How does a protein grip a surface that is part greasy and part charged? This site on a plasmid stabilization protein from Alicyclobacillaceae mixes leucines and tyrosines with acidic side chains across strands, loops and a helix. A partner has to cover the hydrophobic parts while compensating the polar groups it takes out of water.

The target sequence: MIEQVLWSLESLRFLQSITSSHFTPDETSIYRRNLMNEIEQKIIVLGTSMPSKEEQYLGTYRVVVDRHKVYYSLDPLGTVAYIESIKHMRMQ

The starting binder, a nanobody: EVQLVESGGGQVETGGSLRLSCQASGSTFENFYLAWFRQRPGKEREFVATIGPIFGEATYGSSVKGRFTISRDNAKSTVYLQMNSLKPEDTAVYYCYAHRFGIDSWGQGTQVTVSS

All structures and binding effects here are computed, not measured. Numbering runs sequentially along each chain, with no antibody scheme. Each step makes two mutations in the working design, the best nanobody so far, so neither can be credited or blamed alone.

Do p.Pro53Ser and p.His99Phe undermine what the starting design does well? No, they are predicted to build on it, and both are kept. In CDR3, His99 packed on the target's Tyr82 and hydrogen-bonded to Glu84. Phe99 gives up that bond but touches both residues plus Ser73 and Leu74, perhaps a better use of a partly hydrophobic patch. In CDR2, Ser53 keeps proline's contact with the target's Ser8, adds Leu9 and bonds to the Trp7 backbone. The pose shifts, bringing the binder's Glu30 and Asn31 onto the target's helix while its Tyr33 and Phe37 lose some contacts.

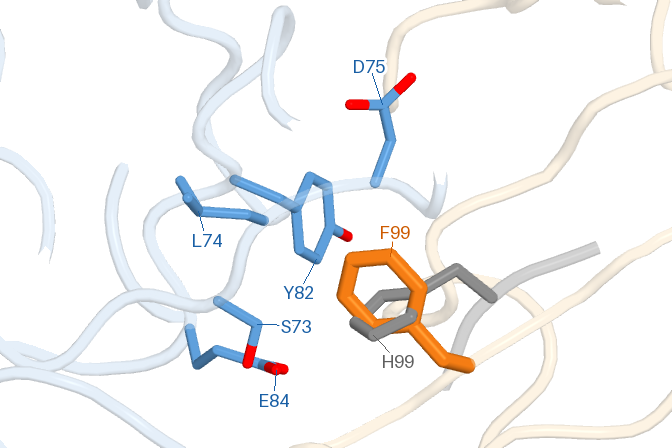
The p.His99Phe mutation, old side chain gray and new orange, with target residues including Ser73, Leu74, Tyr82 and Glu84 in blue. Only one of the repeated predictions is pictured each time, with dashes for its possible hydrogen bonds; only those that persist from model to model count as bonds in the text.

Gain, loss or no change from p.Tyr97Leu with p.Phe101Lys? A large predicted loss. In CDR3, Tyr97 rested on the target's Pro76, while Phe101 lay against Tyr57, Glu84 and Ser85 and made a backbone hydrogen bond to Glu84. Without these rings the nanobody docks differently, with Leu97 on the target's Val45 and Lys101 just grazing Gln41.

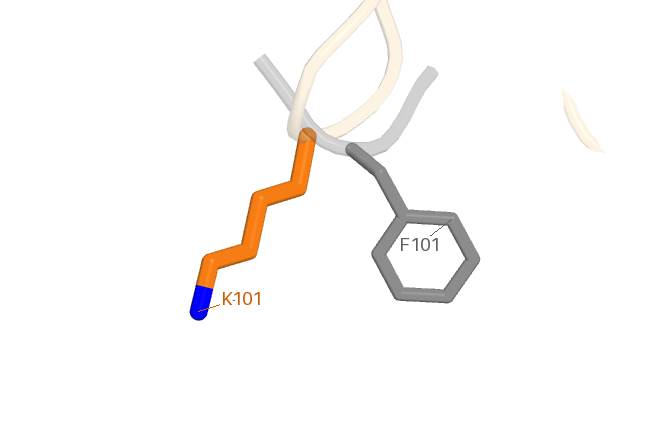
The p.Phe101Lys mutation, with the old binder overlaid on the new pose.

I need a binder at least as good as the working design. Does p.Ser53Ala with p.Arg100Asp clear that bar? No, it is predicted to fall far short, with no reliable pose. Arg100 in CDR3 formed salt bridges with the target's Glu10 and Glu84, so aspartate would probably face repulsion there. Alanine also removes the hydroxyl from Ser53, which bonded to the target's Trp7 backbone.

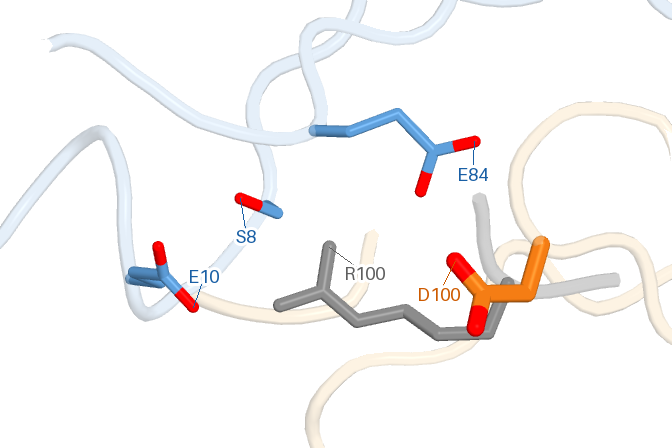
The p.Arg100Asp mutation, overlaid on the earlier pose beside target Ser8, Glu10 and Glu84.

Is the variant with p.Ile54Val and p.Phe99Tyr predicted to be the better binder? No, it comes out far worse, without a convincing pose. Valine shortens a CDR2 side chain that covered the target's Leu9 and Leu12. Tyrosine adds a hydroxyl to the ring that sat by the target's Leu74 and Tyr82, where space may be limited.

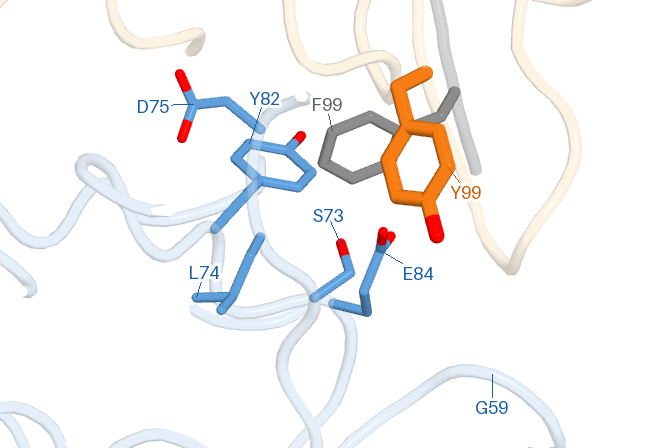
The p.Phe99Tyr mutation near target Ser73, Leu74, Asp75 and Tyr82.

True or false: do p.Tyr97Asp and p.Phe101Ile weaken predicted binding? True, by a wide margin, and the docking becomes uncertain. Aspartate puts a charge where a ring covered the target's Pro76. Isoleucine stays hydrophobic, but its branched shape may not replace a flat ring against the target's Tyr57.

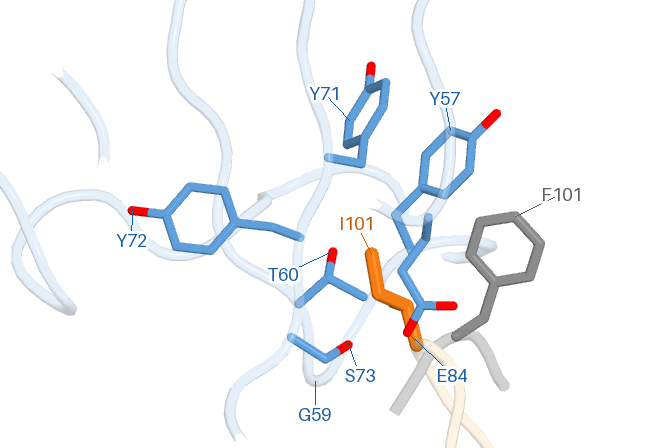
The p.Phe101Ile mutation, overlaid on the earlier pose near target Tyr57, Thr60 and Glu84.

Do p.Ser53Ala and p.Phe101Glu undermine the working design? Yes, severely in the prediction, which finds no dependable fit. The hydroxyl at binder position 53 goes again, and glutamate replaces a ring that touched the target's Glu84, plausibly trading packing for repulsion.

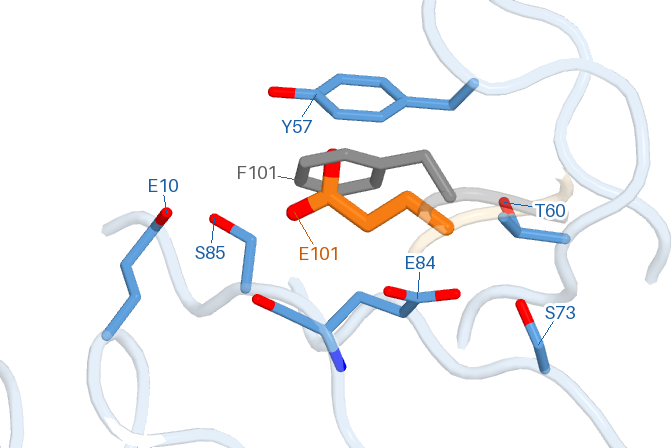
The p.Phe101Glu mutation, overlaid on the earlier pose near target Glu10, Tyr57 and Glu84.

Gain, loss or no change from p.Phe32Glu with p.Thr50Ile? A heavy computed loss, with no clear pose. Phe32 in CDR1 bonded to the target's Tyr82 through its backbone, which glutamate could also do, and Thr50 in CDR2 only brushed the target's Leu6. These contacts do not explain the result.

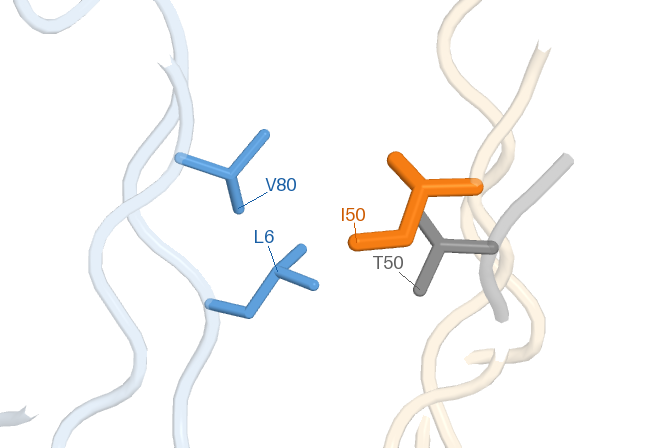
The p.Thr50Ile mutation beside target Leu6 and Val80.

Does p.Phe99Met with p.Gly102Trp at least match the working design? Yes, it is predicted to be about level, though it is not carried forward. Met99 keeps the target's Ser73 and Leu74 but lets go of Tyr82 and Glu84. In CDR3, Gly102 made backbone hydrogen bonds to the target's Ser73 and Glu84; Trp102 keeps the first and spreads over Gly59, Tyr61, Ser73 and Leu74. The binder's Tyr33 also regains the target's Leu6. The gains may simply offset the losses.

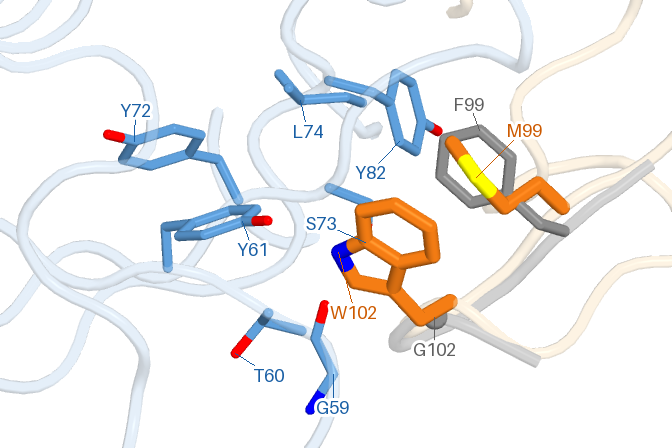
The p.Phe99Met and p.Gly102Trp mutations among target Gly59, Tyr61, Ser73, Leu74 and Tyr82.

Should p.Thr50Val with p.Gly102Arg make the better binder? No, it is predicted to be far worse, and its placement is unresolved. Valine removes a hydroxyl at a marginal contact with the target's Leu6. Arginine brings a charge to the backbone contact with the target's Ser73 and Glu84. Since tryptophan fitted there, bulk alone is an unlikely explanation.

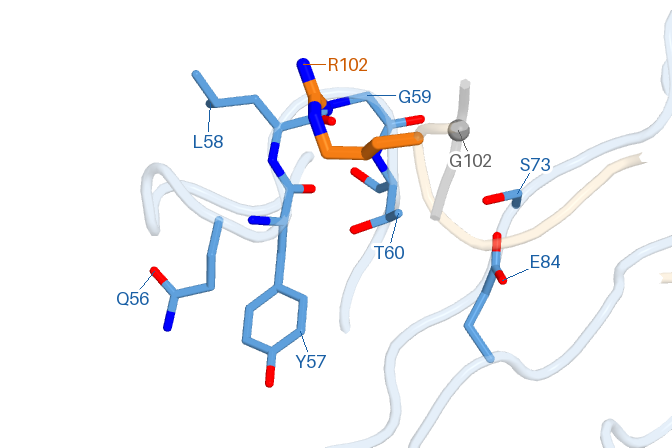
The p.Gly102Arg mutation, overlaid on the earlier pose near target Tyr57, Ser73 and Glu84.

True or false: does p.Tyr33His with p.Phe101Tyr bind less tightly in the model? True, much less, with no trustworthy pose. Tyr33 in CDR1 packed on the target's Asp75 and Tyr82, and histidine offers a smaller, more polar ring. Tyr101 preserves the ring that met the target's Tyr57, though its hydroxyl may be hard to accommodate.

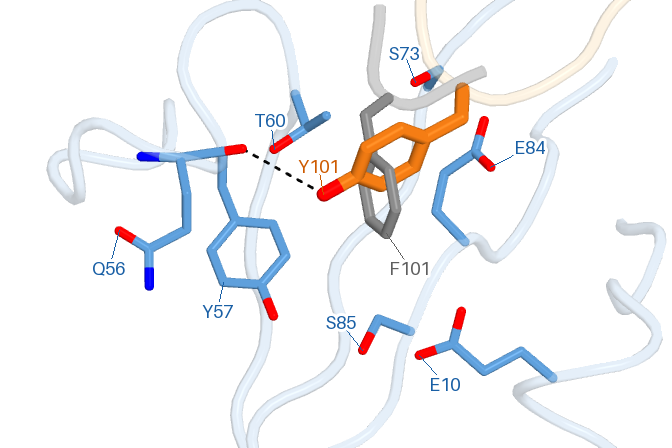
The p.Phe101Tyr mutation near target Glu10, Tyr57, Glu84 and Ser85.

Do p.Thr28Glu and p.Gly52Thr undermine the working design? No, they are predicted to improve it, and both are kept. Neither position had a steady contact before. Thr52 in CDR2 now packs on the target's Leu6, a plausible benefit of giving glycine a side chain. Yet Glu28 in CDR1 sits near the like-charged Glu10 of the target, and the binder's Ser53 loses its contacts, so the interface only partly explains the gain.

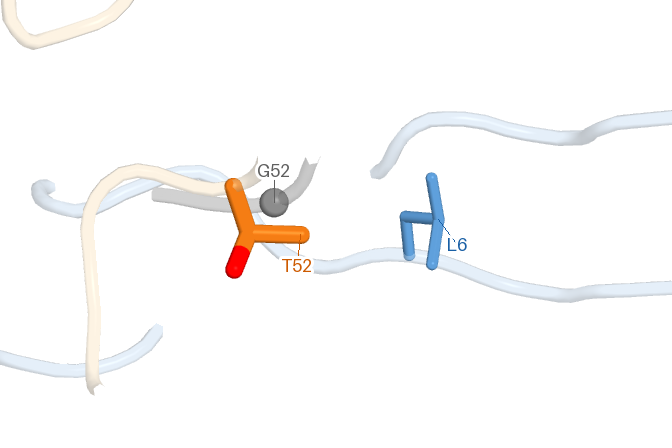
The p.Gly52Thr mutation beside target Leu6.

Gain, loss or no change from p.Arg100His with p.Gly102Gln? A steep predicted loss, leaving the pose in doubt. Histidine is shorter than arginine and mostly neutral, so it is unlikely to bridge the target's Glu10 and Glu84. Glutamine adds a polar side chain where glycine's backbone bonded to the target's Ser73 and Glu84.

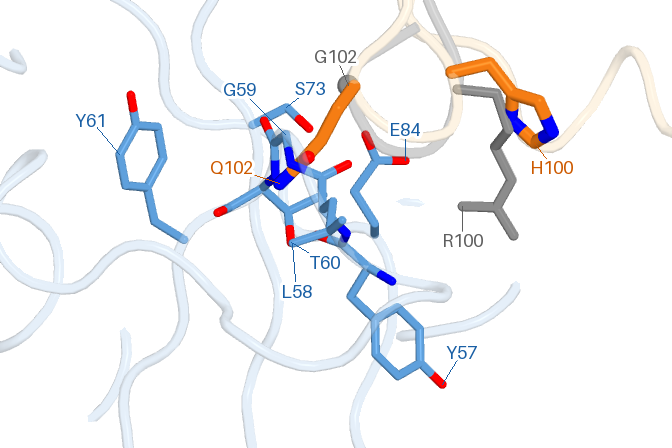
The p.Arg100His and p.Gly102Gln mutations, overlaid on the earlier pose near target Tyr57, Ser73 and Glu84.

Does p.Glu30Ser with p.Arg100Asp meet the bar set by the working design? No, it is predicted to miss badly and finds no secure pose. Serine shortens the CDR1 side chain that lay on the target's Leu9. Aspartate again replaces the partner of the target's Glu10 and Glu84, and a second poor result with a different companion mutation strengthens the suspicion of repulsion.

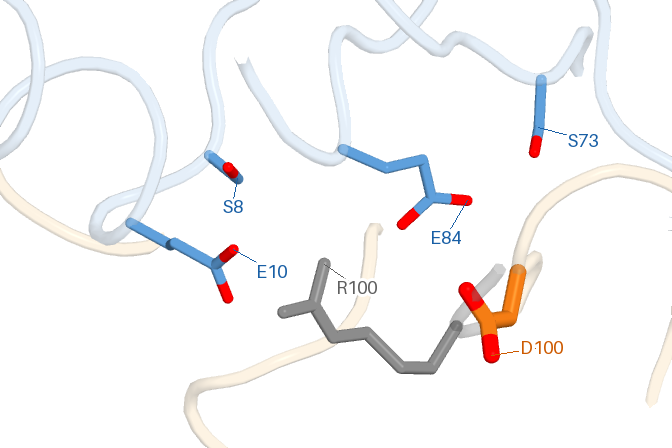
The p.Arg100Asp mutation, overlaid on the earlier pose near target Glu10, Ser73 and Glu84.

Is p.Thr59Lys with p.Arg100Gly expected to bind better? No, far worse, and no credible pose emerges. Thr59 in CDR2 hydrogen-bonded to the target's Gln4, a short link that a long lysine may not reproduce. Glycine cannot form arginine's salt bridges, suggesting that merely avoiding a negative charge there is not enough.

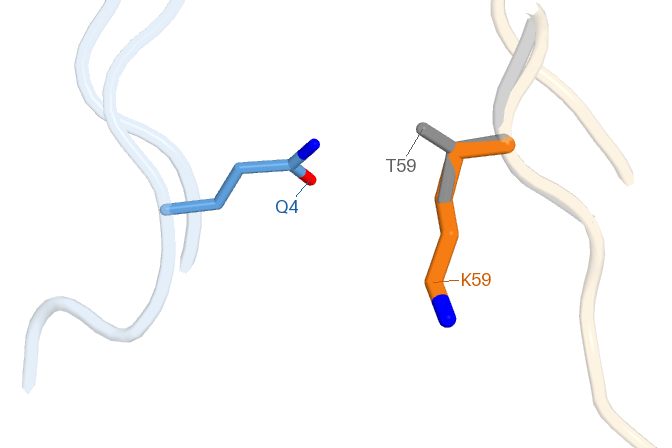
The p.Thr59Lys mutation, overlaid on the earlier pose beside target Gln4.

True or false: do p.Tyr33Ile and p.Phe99Arg loosen the predicted grip? True, greatly, and the complex has no well-defined arrangement. Both rings that packed on the target's Tyr82 are gone. Arginine might pair with the target's Glu84, but it would also bring a charge into the partly hydrophobic patch by Leu74.

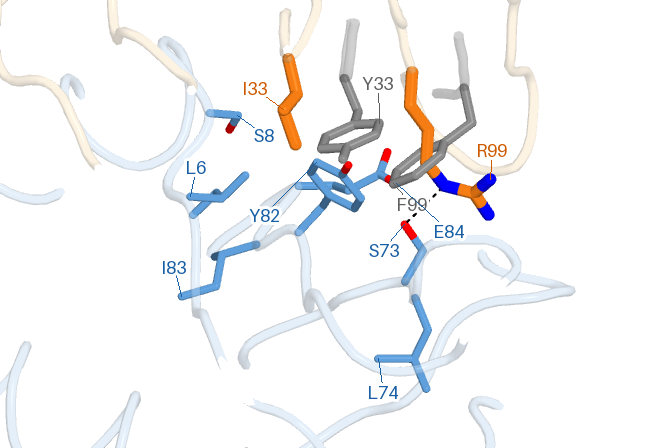
The p.Tyr33Ile and p.Phe99Arg mutations near target Leu6, Leu74, Tyr82 and Glu84.

Do p.Tyr33Glu and p.Thr50Tyr undermine the working design? Yes, the predicted damage is large, and the docking is unreliable. Glutamate swaps a ring for a negative charge next to the target's Asp75. Tyrosine may crowd the spot where threonine lightly touched the target's Leu6, although the smaller replacements at binder position 50 also came in poor variants.

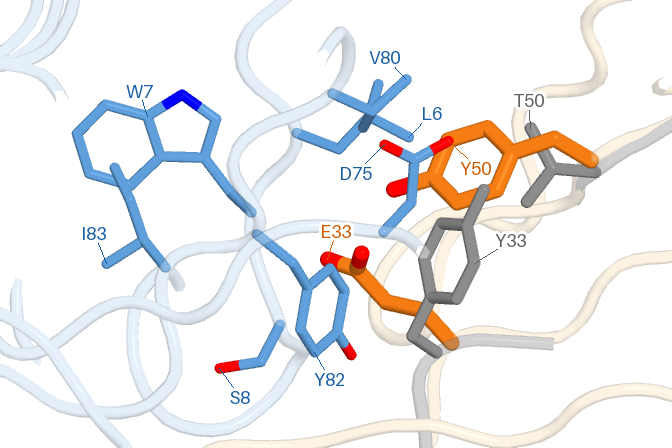
The p.Tyr33Glu and p.Thr50Tyr mutations, overlaid on the earlier pose near target Leu6, Asp75, Val80 and Tyr82.

Gain, loss or no change from p.Phe32Leu with p.Phe99Leu? A predicted gain, and both join the working design. Leu32 only skims the target's Tyr82, where Phe32 made a backbone hydrogen bond, and Leu99 keeps just Ser73 of the ring's former partners. The binder's Gly102 loses its bond to the target's Glu84, while Tyr33 picks up Val80. Smaller hydrophobic side chains may let the loops settle better, but the contacts hardly account for the improvement.

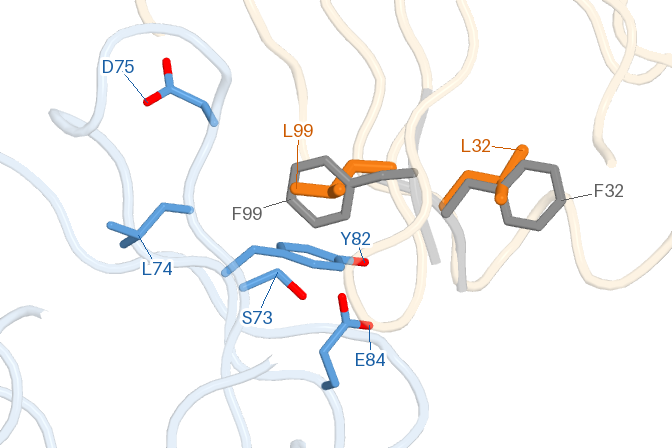
The p.Phe32Leu and p.Phe99Leu mutations near target Ser73, Leu74 and Tyr82.

Does p.Tyr33Phe with p.Arg100His hold the standard of the working design? No, it is predicted to fall short. Phe33 keeps all of tyrosine's packing on the target's Leu6, Asp75, Val80 and Tyr82. His100, however, scarcely reaches the target's Glu84, losing both salt bridges and the bond to its backbone, and the binder's Thr52 slips off Leu6. The missing arginine is the likelier cause.

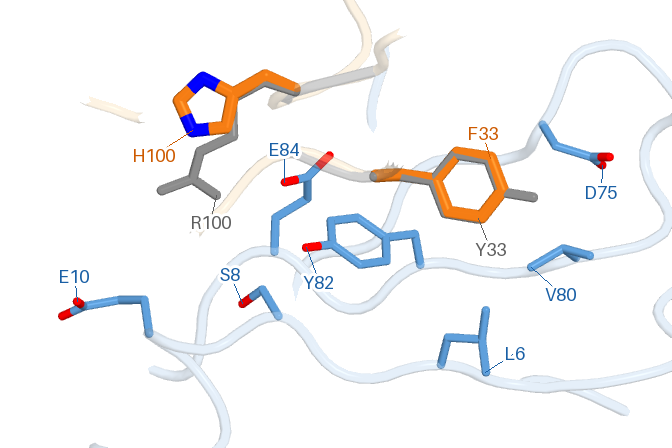
The p.Tyr33Phe and p.Arg100His mutations near target Leu6, Glu10, Tyr82 and Glu84.

The best design overall carries p.Thr28Glu, p.Phe32Leu, p.Gly52Thr, p.Pro53Ser and p.His99Leu. It is predicted to bind far better than the start, with a confidently modelled interface.

Its sequence: EVQLVESGGGQVETGGSLRLSCQASGSEFENLYLAWFRQRPGKEREFVATITSIFGEATYGSSVKGRFTISRDNAKSTVYLQMNSLKPEDTAVYYCYALRFGIDSWGQGTQVTVSS

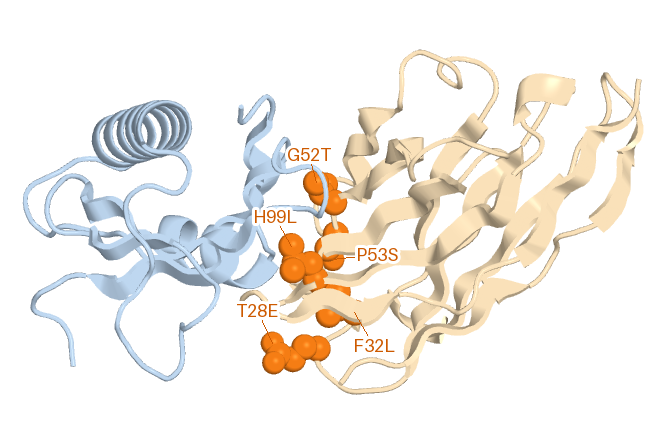
The whole final complex, target pale blue and binder pale orange, with side chains that differ from the start as orange spheres.

So what does this target want? The predictions favor a CDR3 with Arg100 bridging the target's Glu10 and Glu84, Phe101 against its Tyr57, and the Gly102 backbone bonded to its Ser73. Every variant that replaces Arg100 or Phe101 does worse, though always with a second mutation. Binder position 99 appears to suit a hydrophobic side chain, with leucine in the best design.

Around that core, the predictions favor an aromatic ring at binder position 33 over the target's Leu6, Val80 and Tyr82, and keeping Tyr97 on its Pro76. The binder's Thr52 and Ile54 cover target leucines, while Asn31 and Thr59 supply hydrogen bonds to the target's helix backbone and Gln4. They argue against acids at binder positions 33, 97, 100 and 101, arginine at 99 or 102, and replacing Thr50. Even a chemically gentle swap deserves caution wherever it disturbs these contacts.